Nanobody design against a barrier-to-autointegration factor-like protein

The target is a barrier-to-autointegration factor-like protein from the naked mole-rat, Heterocephalus glaber. Its binding site is a largely hydrophobic helical surface bordered by loops, and the binder is a 121-residue nanobody. All structures and effects on binding described here come from computation, with no experimental measurement behind them.

Target sequence: MVTLGGPGGTKDMEPMSPGLRAFLSEPMGEKDVCWVDGVSRELAVNLVAKGFSKAYILLGQFLLMHKDEDEFQKWLIDCCGATECEARRSTTCLKEWCTCFL

Starting nanobody: QVQLQESGGGLVQAGGSLRLSCAASGTDFRILTGGWYRQAPGKEREFVAAIFEDDLTEYADSVKGRFTISRDNAKNTVYLQMNSLKPEDTAVYYCAVLALDRSTGNNKLYWGQGTQVTVSS

Predicted complex (target, then binder):
């Protein structure tokens, strides 16, 4: 089943993380930035300090970078103090949101 | 649902100024983020400026210090004040608005049809 590896075990389904599933299950609206999957408490503090208190504001930054995942991830790391994992997860979260809703 | 109307473009001499307006109309919406992009002939559309909140703005390096983005939430309008215009600023300018659709509670992205800005030497 989905919880079991297939023959060979090399191409298993990766389940959507609980945080990504939650983010995609409700309208974004005016939710706080910590709602974005991959945004830890510490990253959220940094983002709020820079004015990015709401998920839609962070989405706006992603969109102005033309949805360029590399540029957005680098900005998160260099300017907002994100780890590589946080940058990758949050970028994926916003990208998937755009796919589903824009 | 939401329609955007740009205005304020035209022909201006280098060093002059123009003010673009982007009026959003429709029902049950709220502007979250506004922005301006531009496209010169034969080039890709490029970012110019965005306003996320009244005091949180972002500009392309090529326009910093010359352009100012602002918004009037009561009029659902986003503005771009363009000063010290250069021939390189010649382009079609497009408004983009991320809006909250109050009927669904979700965010939607809208684009205007564009307004021509021509800066002559």
């Amino acid at each position: 089943m989905v919880t079991l590896g297939g023959p060979g075990g090399t191409k298993d389904m990766e389940p959507m993380s609980p945080g990504l599933r939650a983010f995609l299950s409700e309208p974004m609206g005016e939710k706080d930035v910590c709602w974005v999957d991959g945004v830890s408490r510490e990253l959220a503090v940094n983002l709020v300090a820079k004015g990015f208190s709401k998920a839609y504001i962070l989405l706006g930054q992603f969109l102005l970078m033309h949805k360029d995942e590399d540029e957005f991830q680098k900005w998160l790391i260099d300017c907002c103090g994100a780890t590589e994992c946080e940058a990758r997860r949050s970028t994926t979260c916003l990208k998937e949101w755009c796919t589903c809703f824009l | 649902q939401v329609q955007l109307q740009e205005s304020g473009g035209g022909l201006v001499q280098a060093g002059g100024s123009l003010r673009l307006s982007c009026a959003a109309s429709g029902t049950d919406f709220r502007i979250l983020t506004g922005g301006w992009y531009r496209q010169a002939p034969g080039k890709e559309r490029e970012f110019v400026a965005a306003i996320f909140e009244d005091d949180l703005t972002e500009y392309a390096d090529s326009v910093k210090g010359r352009f100012t983005i602002s918004r009037d939430n009561a009029k659902n309008t986003v503005y771009l004040q363009m000063n010290s215009l250069k021939p390189e600023d010649t382009a079609v300018y497009y408004c983009a608005v991320l809006a909250l659709d109050r009927s669904t509670g979700n965010n939607k992205l809208y684009w205007g049809q564009g307004t021509q800005v021509t800066v002559s030497s």

Residues are numbered sequentially along each chain, without an antibody numbering scheme. Each step is made in, and compared with, the parent sequence, meaning the best design so far.

In the binder's CDR2, Glu53 hydrogen bonds to target Tyr56 and lies against target Ile57. What follows from Glu53 to Asp? Predicted binding is greatly reduced, and Glu53 stays. Aspartate keeps the hydrogen bond but no longer touches Ile57. It has the same charge on a chain one carbon shorter, so reach probably matters here.

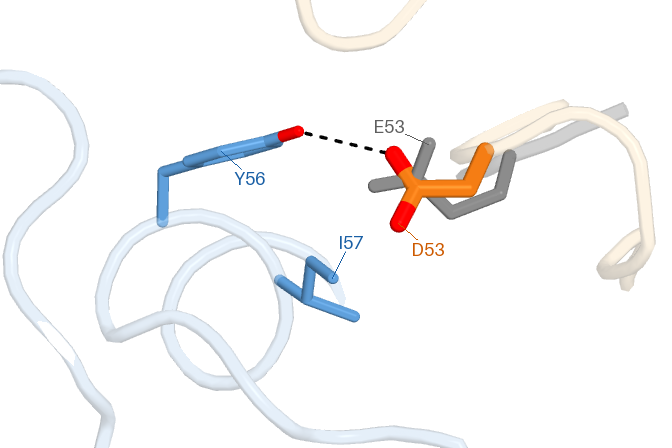
Binder Glu53 to Asp beside target Tyr56 and Ile57, with the old side chain in gray, the new one in orange and target residues in blue. Each close-up shows one of several predicted models, with close polar atoms joined by dashes; only those that persist from model to model count as bonds in the text.

Binder Glu58, also in CDR2, rests on target Leu64. How does Glu58 to Gln fare? Predicted binding is improved, and Gln58 enters the parent sequence. It keeps the Leu64 contact and adds a hydrogen bond to target Gln61. A neutral amide can both donate and accept hydrogen bonds, and it probably sits more easily beside a leucine than a charged group does.

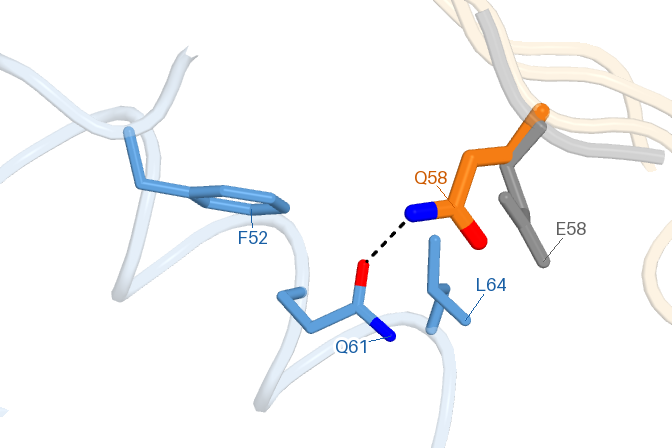
Binder Glu58 to Gln, with target Phe52, Gln61 and Leu64.

In CDR3, binder Asn107 touches target Met28, Gly29 and Trp97 and hydrogen bonds to the Gly29 backbone. What does Asn107 to Leu do? It is predicted to be highly damaging and is dropped. Leucine still meets Met28 and Trp97 but loses Gly29, while binder Glu53 shifts its packing from target Ile57 to Tyr56. The contacts do not settle whether the missing hydrogen bond or leucine's shape is responsible.

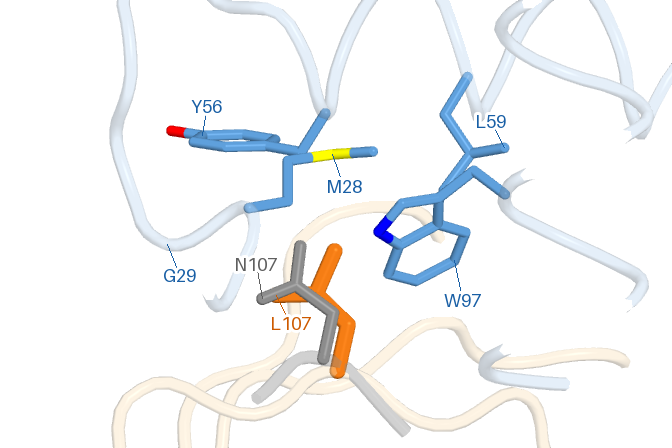
Binder Asn107 to Leu, with target Met28, Gly29, Tyr56, Leu59 and Trp97.

Binder Phe52 in CDR2 covers target Ile57, Gly60, Gln61 and Leu64, while Thr104 in CDR3 only grazes target Pro27. What comes of Phe52 to Leu with Thr104 to Ser? Predicted binding is reduced, so neither is kept. The nanobody docks differently, with Leu52 against target Met65 and Trp75 and Ser104 making no consistent contact. The flat ring may have helped seat the binder on the helix, though the replacements are not tested separately.

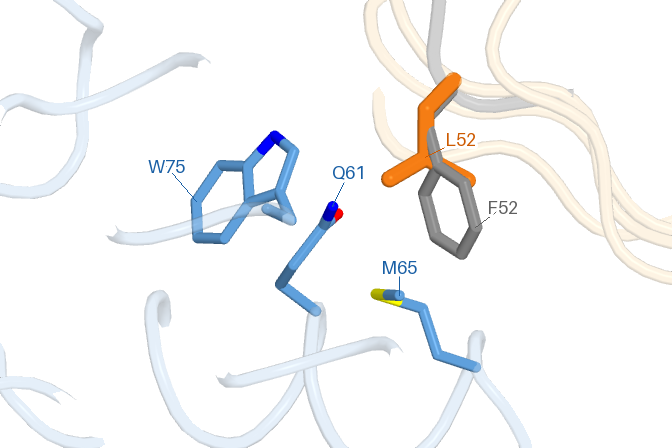
Binder Phe52 to Leu in superimposed designs, with target Gln61, Met65 and Trp75.

In CDR1, binder Arg30 forms a salt bridge with target Glu30, and in CDR3, Asn106 brushes target Pro27 and Phe101. How does the design respond to Arg30 to Val with Asn106 to Met? Predicted binding is sharply reduced, and the parent sequence stands. The complex can no longer be modelled reliably. Valine cannot form a salt bridge, which is a plausible cause, but the methionine may also contribute.

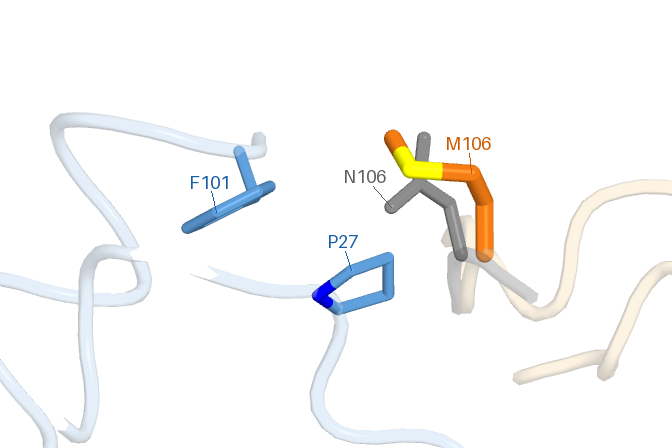
Binder Asn106 to Met, with target Pro27 and Phe101.

Binder Leu100 in CDR3 lies against target Gly29 and Glu30. What is the effect of Leu100 to Trp? This replacement is predicted to be severely damaging and is discarded. No dependable docked arrangement emerges, so the new contacts are unknown. The large indole ring may not fit so close to the target's loop.

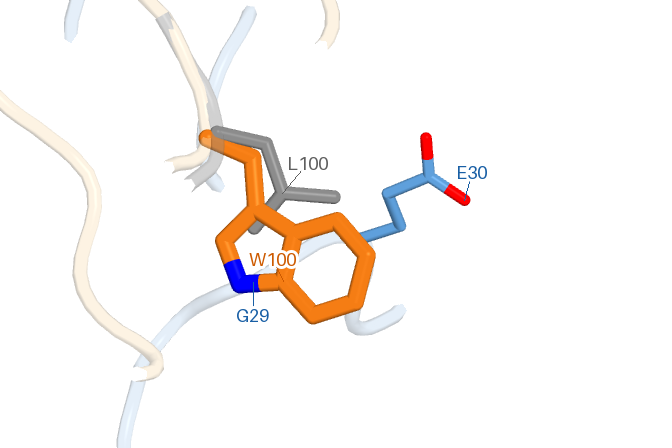
Binder Leu100 to Trp in superimposed designs, with target Gly29 and Glu30.

Binder Gln58 bonds to target Gln61 and touches Leu64, while Asn107 still meets target Met28, Gly29 and Trp97. What happens with Gln58 to Arg and Asn107 to Ile together? Predicted binding is reduced, and the pair is set aside. Arginine retains glutamine's contacts, and isoleucine keeps Met28 and Trp97 but loses Gly29. Elsewhere, binder Leu98 gains target Leu63, binder Glu53 moves its packing from Ile57 to Tyr56, and binder Leu56 leaves target Gly51. A charge beside Leu64 may be unfavorable, but this step cannot apportion the loss.

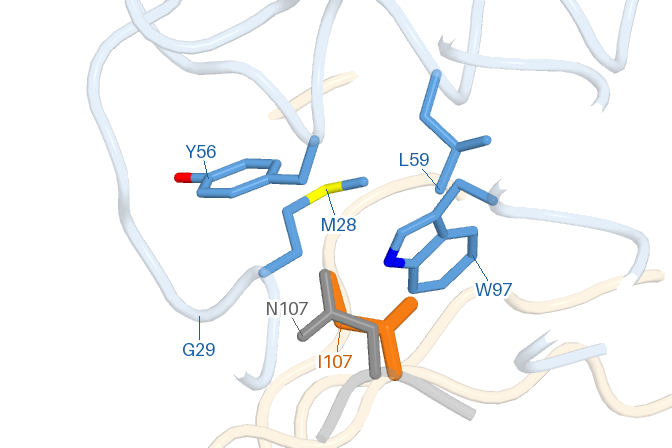
Binder Asn107 to Ile, with target Met28, Gly29, Tyr56, Leu59 and Trp97.

Binder Arg30 pairs with target Glu30, and binder Leu56 in CDR2 sits against target Gly51. Where do Arg30 to Asn and Leu56 to Trp lead? Together they are predicted to be very damaging, and neither is adopted. The nanobody's placement becomes uncertain. Both variants that remove Arg30 behave this way, which suggests that its charge matters, although tryptophan's bulk could also be at fault.

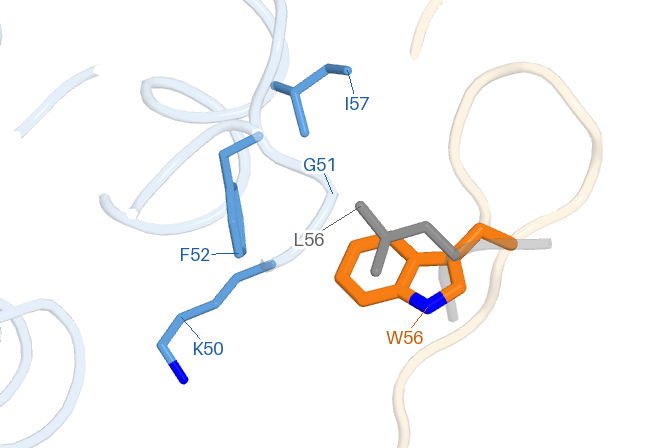
Binder Leu56 to Trp, with target Lys50, Gly51, Phe52 and Ile57.

Binder Leu56 touches target Gly51, and Asn107 holds its hydrogen bond to target Gly29 beside Met28 and Trp97. What results from Leu56 to Phe with Asn107 to Ile? The combination is predicted to be advantageous, and both join the parent sequence. Phe56 lightly touches target Phe52, and Ile107 lies on Met28 and Trp97 without the Gly29 bond. Binder Arg30 gains a hydrogen bond to target Tyr56, binder Leu98 reaches Leu63, and binder Glu53 trades its packing on Ile57 for Tyr56.

The hydrogen bond from position 107 is thus dispensable in this setting. Isoleucine, which branches nearer the backbone, may fit where leucine does not. Since Ile107 also appears in the pair with Arg58, its partner evidently matters, and neither replacement can take sole credit.

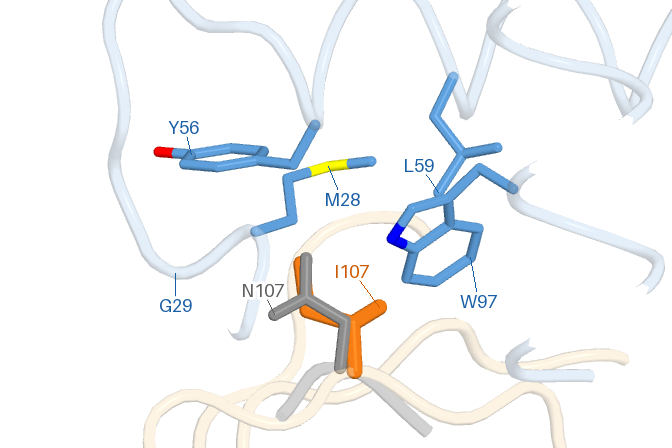
Binder Asn107 to Ile, shown among target Met28, Gly29, Tyr56, Leu59 and Trp97.

Binder Gly105 in CDR3 makes a backbone-to-backbone hydrogen bond with target Gly29. How does Gly105 to Asn turn out? Predicted binding is improved, and Asn105 is carried forward. The backbone bond persists, the new side chain settles against Gly29, and binder Phe56 now packs properly on target Phe52. Asparagine can adopt many of the backbone shapes that glycine favors, so it probably adds contact without disturbing the loop.

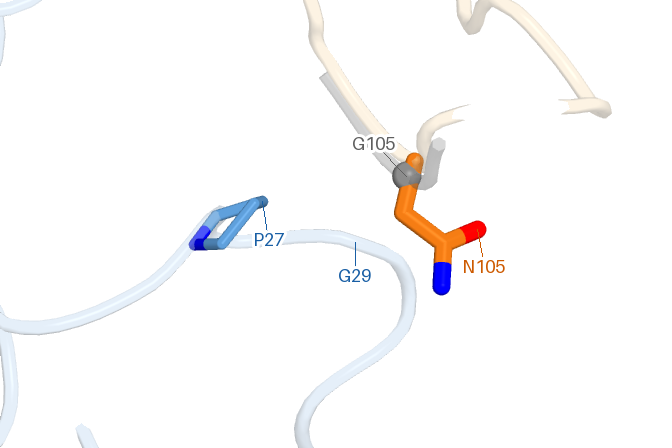
Binder Gly105 to Asn, with target Pro27 and Gly29.

Binder Leu98 in CDR3 nestles against target Leu59 and Leu63. What does Leu98 to Met bring? With methionine, predicted binding is reduced, so Leu98 remains. The new side chain keeps Leu59 but exchanges Leu63 for target Tyr56. A branched leucine probably fills this hydrophobic patch better than a slender, flexible chain.

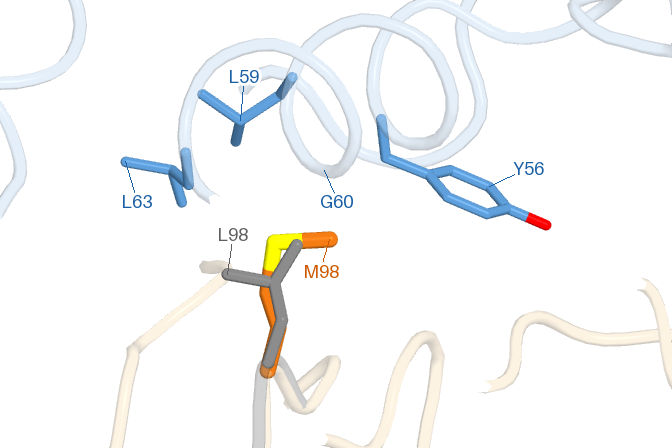
Binder Leu98 to Met, with target Tyr56, Leu59, Gly60 and Leu63.

Binder Thr33 in CDR1 just reaches target Gly60, and binder Phe56 rests on target Phe52. What is the result of Thr33 to Val with Phe56 to Leu? The pair is predicted to be strongly damaging and is not retained. Valine touches Gly60 as faintly as threonine does, and leucine only skims target Lys50 and Phe52. Losing the contact between aromatic rings may account for part of the drop.

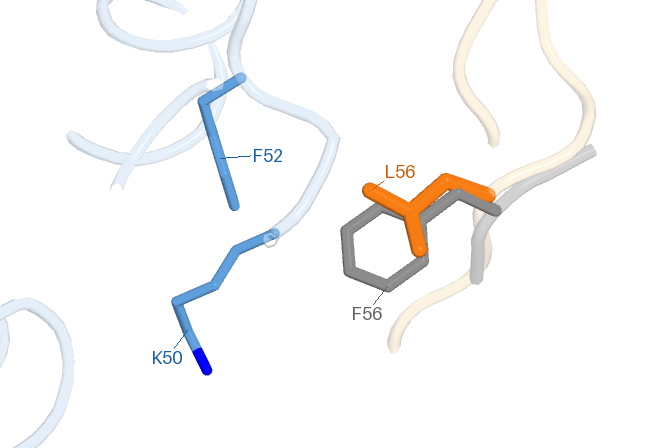
Binder Phe56 to Leu, with target Lys50 and Phe52.

Binder Leu32 in CDR1 leans on target Tyr56. What follows from Leu32 to Met? Predicted binding is greatly reduced, and the parent sequence keeps its leucine. The model offers no trustworthy placement of the nanobody. Both residues are hydrophobic and similar in size, so leucine's particular shape may be what counts.

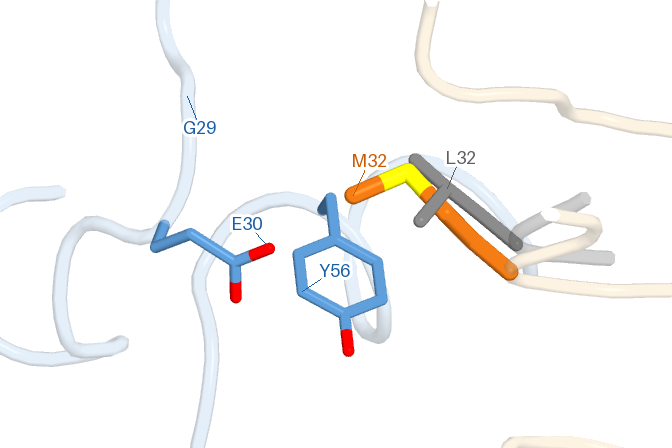
Binder Leu32 to Met, with target Gly29, Glu30 and Tyr56.

Binder Glu53 now both hydrogen bonds to target Tyr56 and lies against it. How does Glu53 to Asp fare in this parent sequence? It is predicted to be damaging, though less so than before, and Glu53 is retained. Aspartate makes the same contacts with Tyr56, but the binder's framework residue Tyr37 loses its packing on target His66. The shorter chain may have to pull the binder slightly out of place to reach its partner.

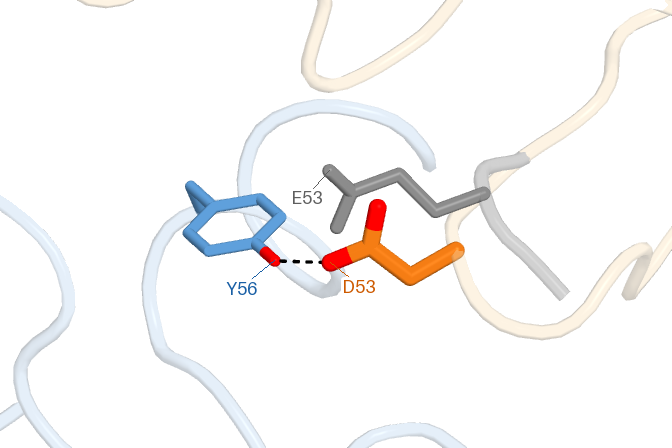
Binder Glu53 to Asp, with target Tyr56.

Binder Thr33 is in marginal contact with target Gly60, and its neighbor Gly34 has no consistent contact with the target. What do Thr33 to Val and Gly34 to Ser do together? Predicted binding is steeply reduced, and both are left out. The docking is too uncertain for contacts to be read. A side chain at position 34 might crowd the nanobody's own fold, but that is conjecture.

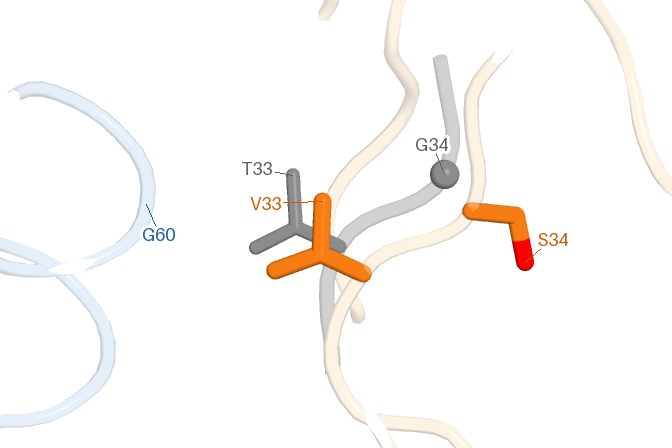
Binder Thr33 to Val and Gly34 to Ser, with target Gly60.

What happens with Thr33 to Val alone, at that same light contact with target Gly60? This replacement is predicted to be damaging, so Thr33 stays. Valine grazes Gly60 just as threonine does, and the contacts do not explain the loss. The drop is smaller than in either pair containing Val33, which suggests that Phe56 to Leu and Gly34 to Ser each add a cost of their own.

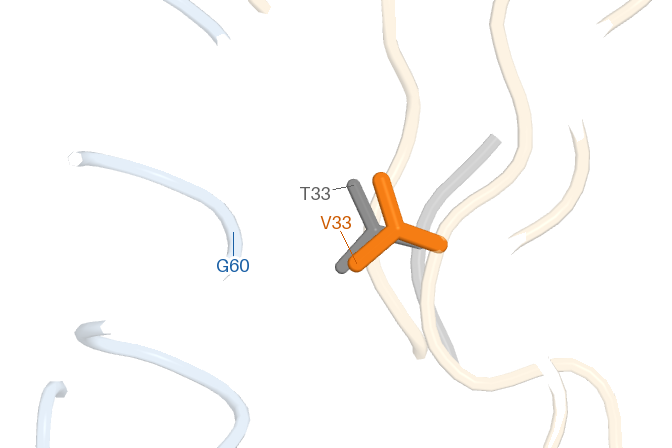
Binder Thr33 to Val, with target Gly60.

With binder Leu32 still against target Tyr56, what is the effect of Leu32 to Phe? Predicted binding is heavily reduced, and Leu32 is kept. As with methionine, no reliable complex is obtained. This position appears to need a close match in shape, which hydrophobic character alone does not supply.

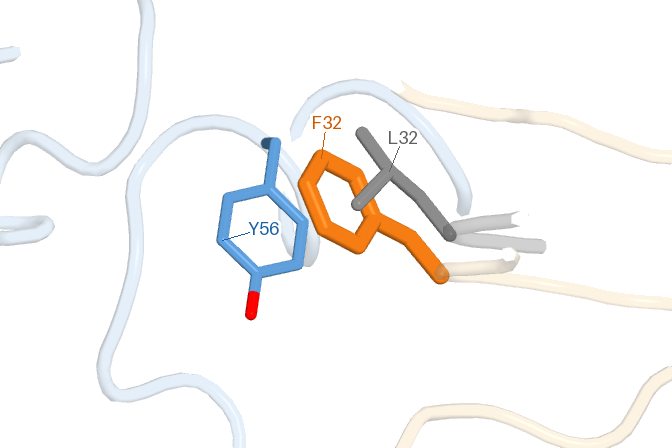
Binder Leu32 to Phe, with target Tyr56.

The best design overall carries Leu56 to Phe, Glu58 to Gln, Gly105 to Asn and Asn107 to Ile. Its predicted binding is greatly improved over the starting nanobody, and its interface is modelled with confidence.

Final nanobody: QVQLQESGGGLVQAGGSLRLSCAASGTDFRILTGGWYRQAPGKEREFVAAIFEDDFTQYADSVKGRFTISRDNAKNTVYLQMNSLKPEDTAVYYCAVLALDRSTNNIKLYWGQGTQVTVSS

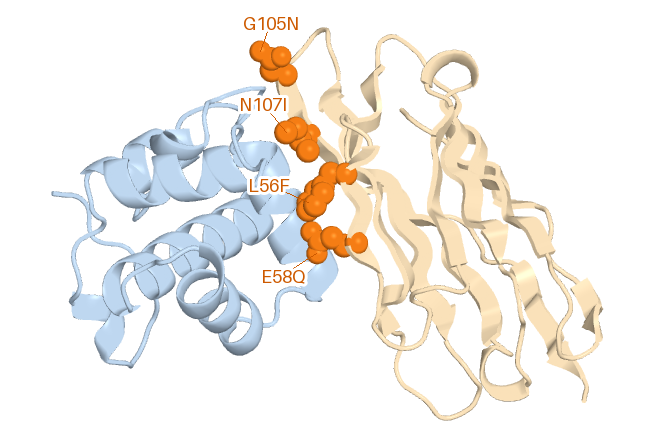
The whole final complex, with the target in pale blue, the binder in pale orange and the side chains that differ from the start as orange spheres.

For this target, the predictions favor well-fitted hydrophobic side chains on the helical surface: binder Leu32 on target Tyr56, binder Phe52 over Ile57, Gly60 and Leu64, and binder Leu98 on Leu59 and Leu63. They also favor an aromatic ring at binder position 56 against target Phe52, accompanied by binder Ile107 on Met28 and Trp97. The binder's Tyr37, Phe47 and Leu109 add contacts in the model but are never varied.

Among polar residues, the predictions favor binder Glu53 reaching target Tyr56, a neutral Gln58 bonding to target Gln61, and Asn105 lying against target Gly29 with the backbone bond intact. Binder Arg30 opposite target Glu30 also looks worth keeping, although it is only replaced in pairs. The changes they disfavor in the binder are aspartate at 53, methionine or phenylalanine at 32, valine at 33, methionine at 98, tryptophan at 100, leucine at 107 and, less directly, serine at 34. Many of these look conservative, so length and branching appear to matter here as much as chemical class.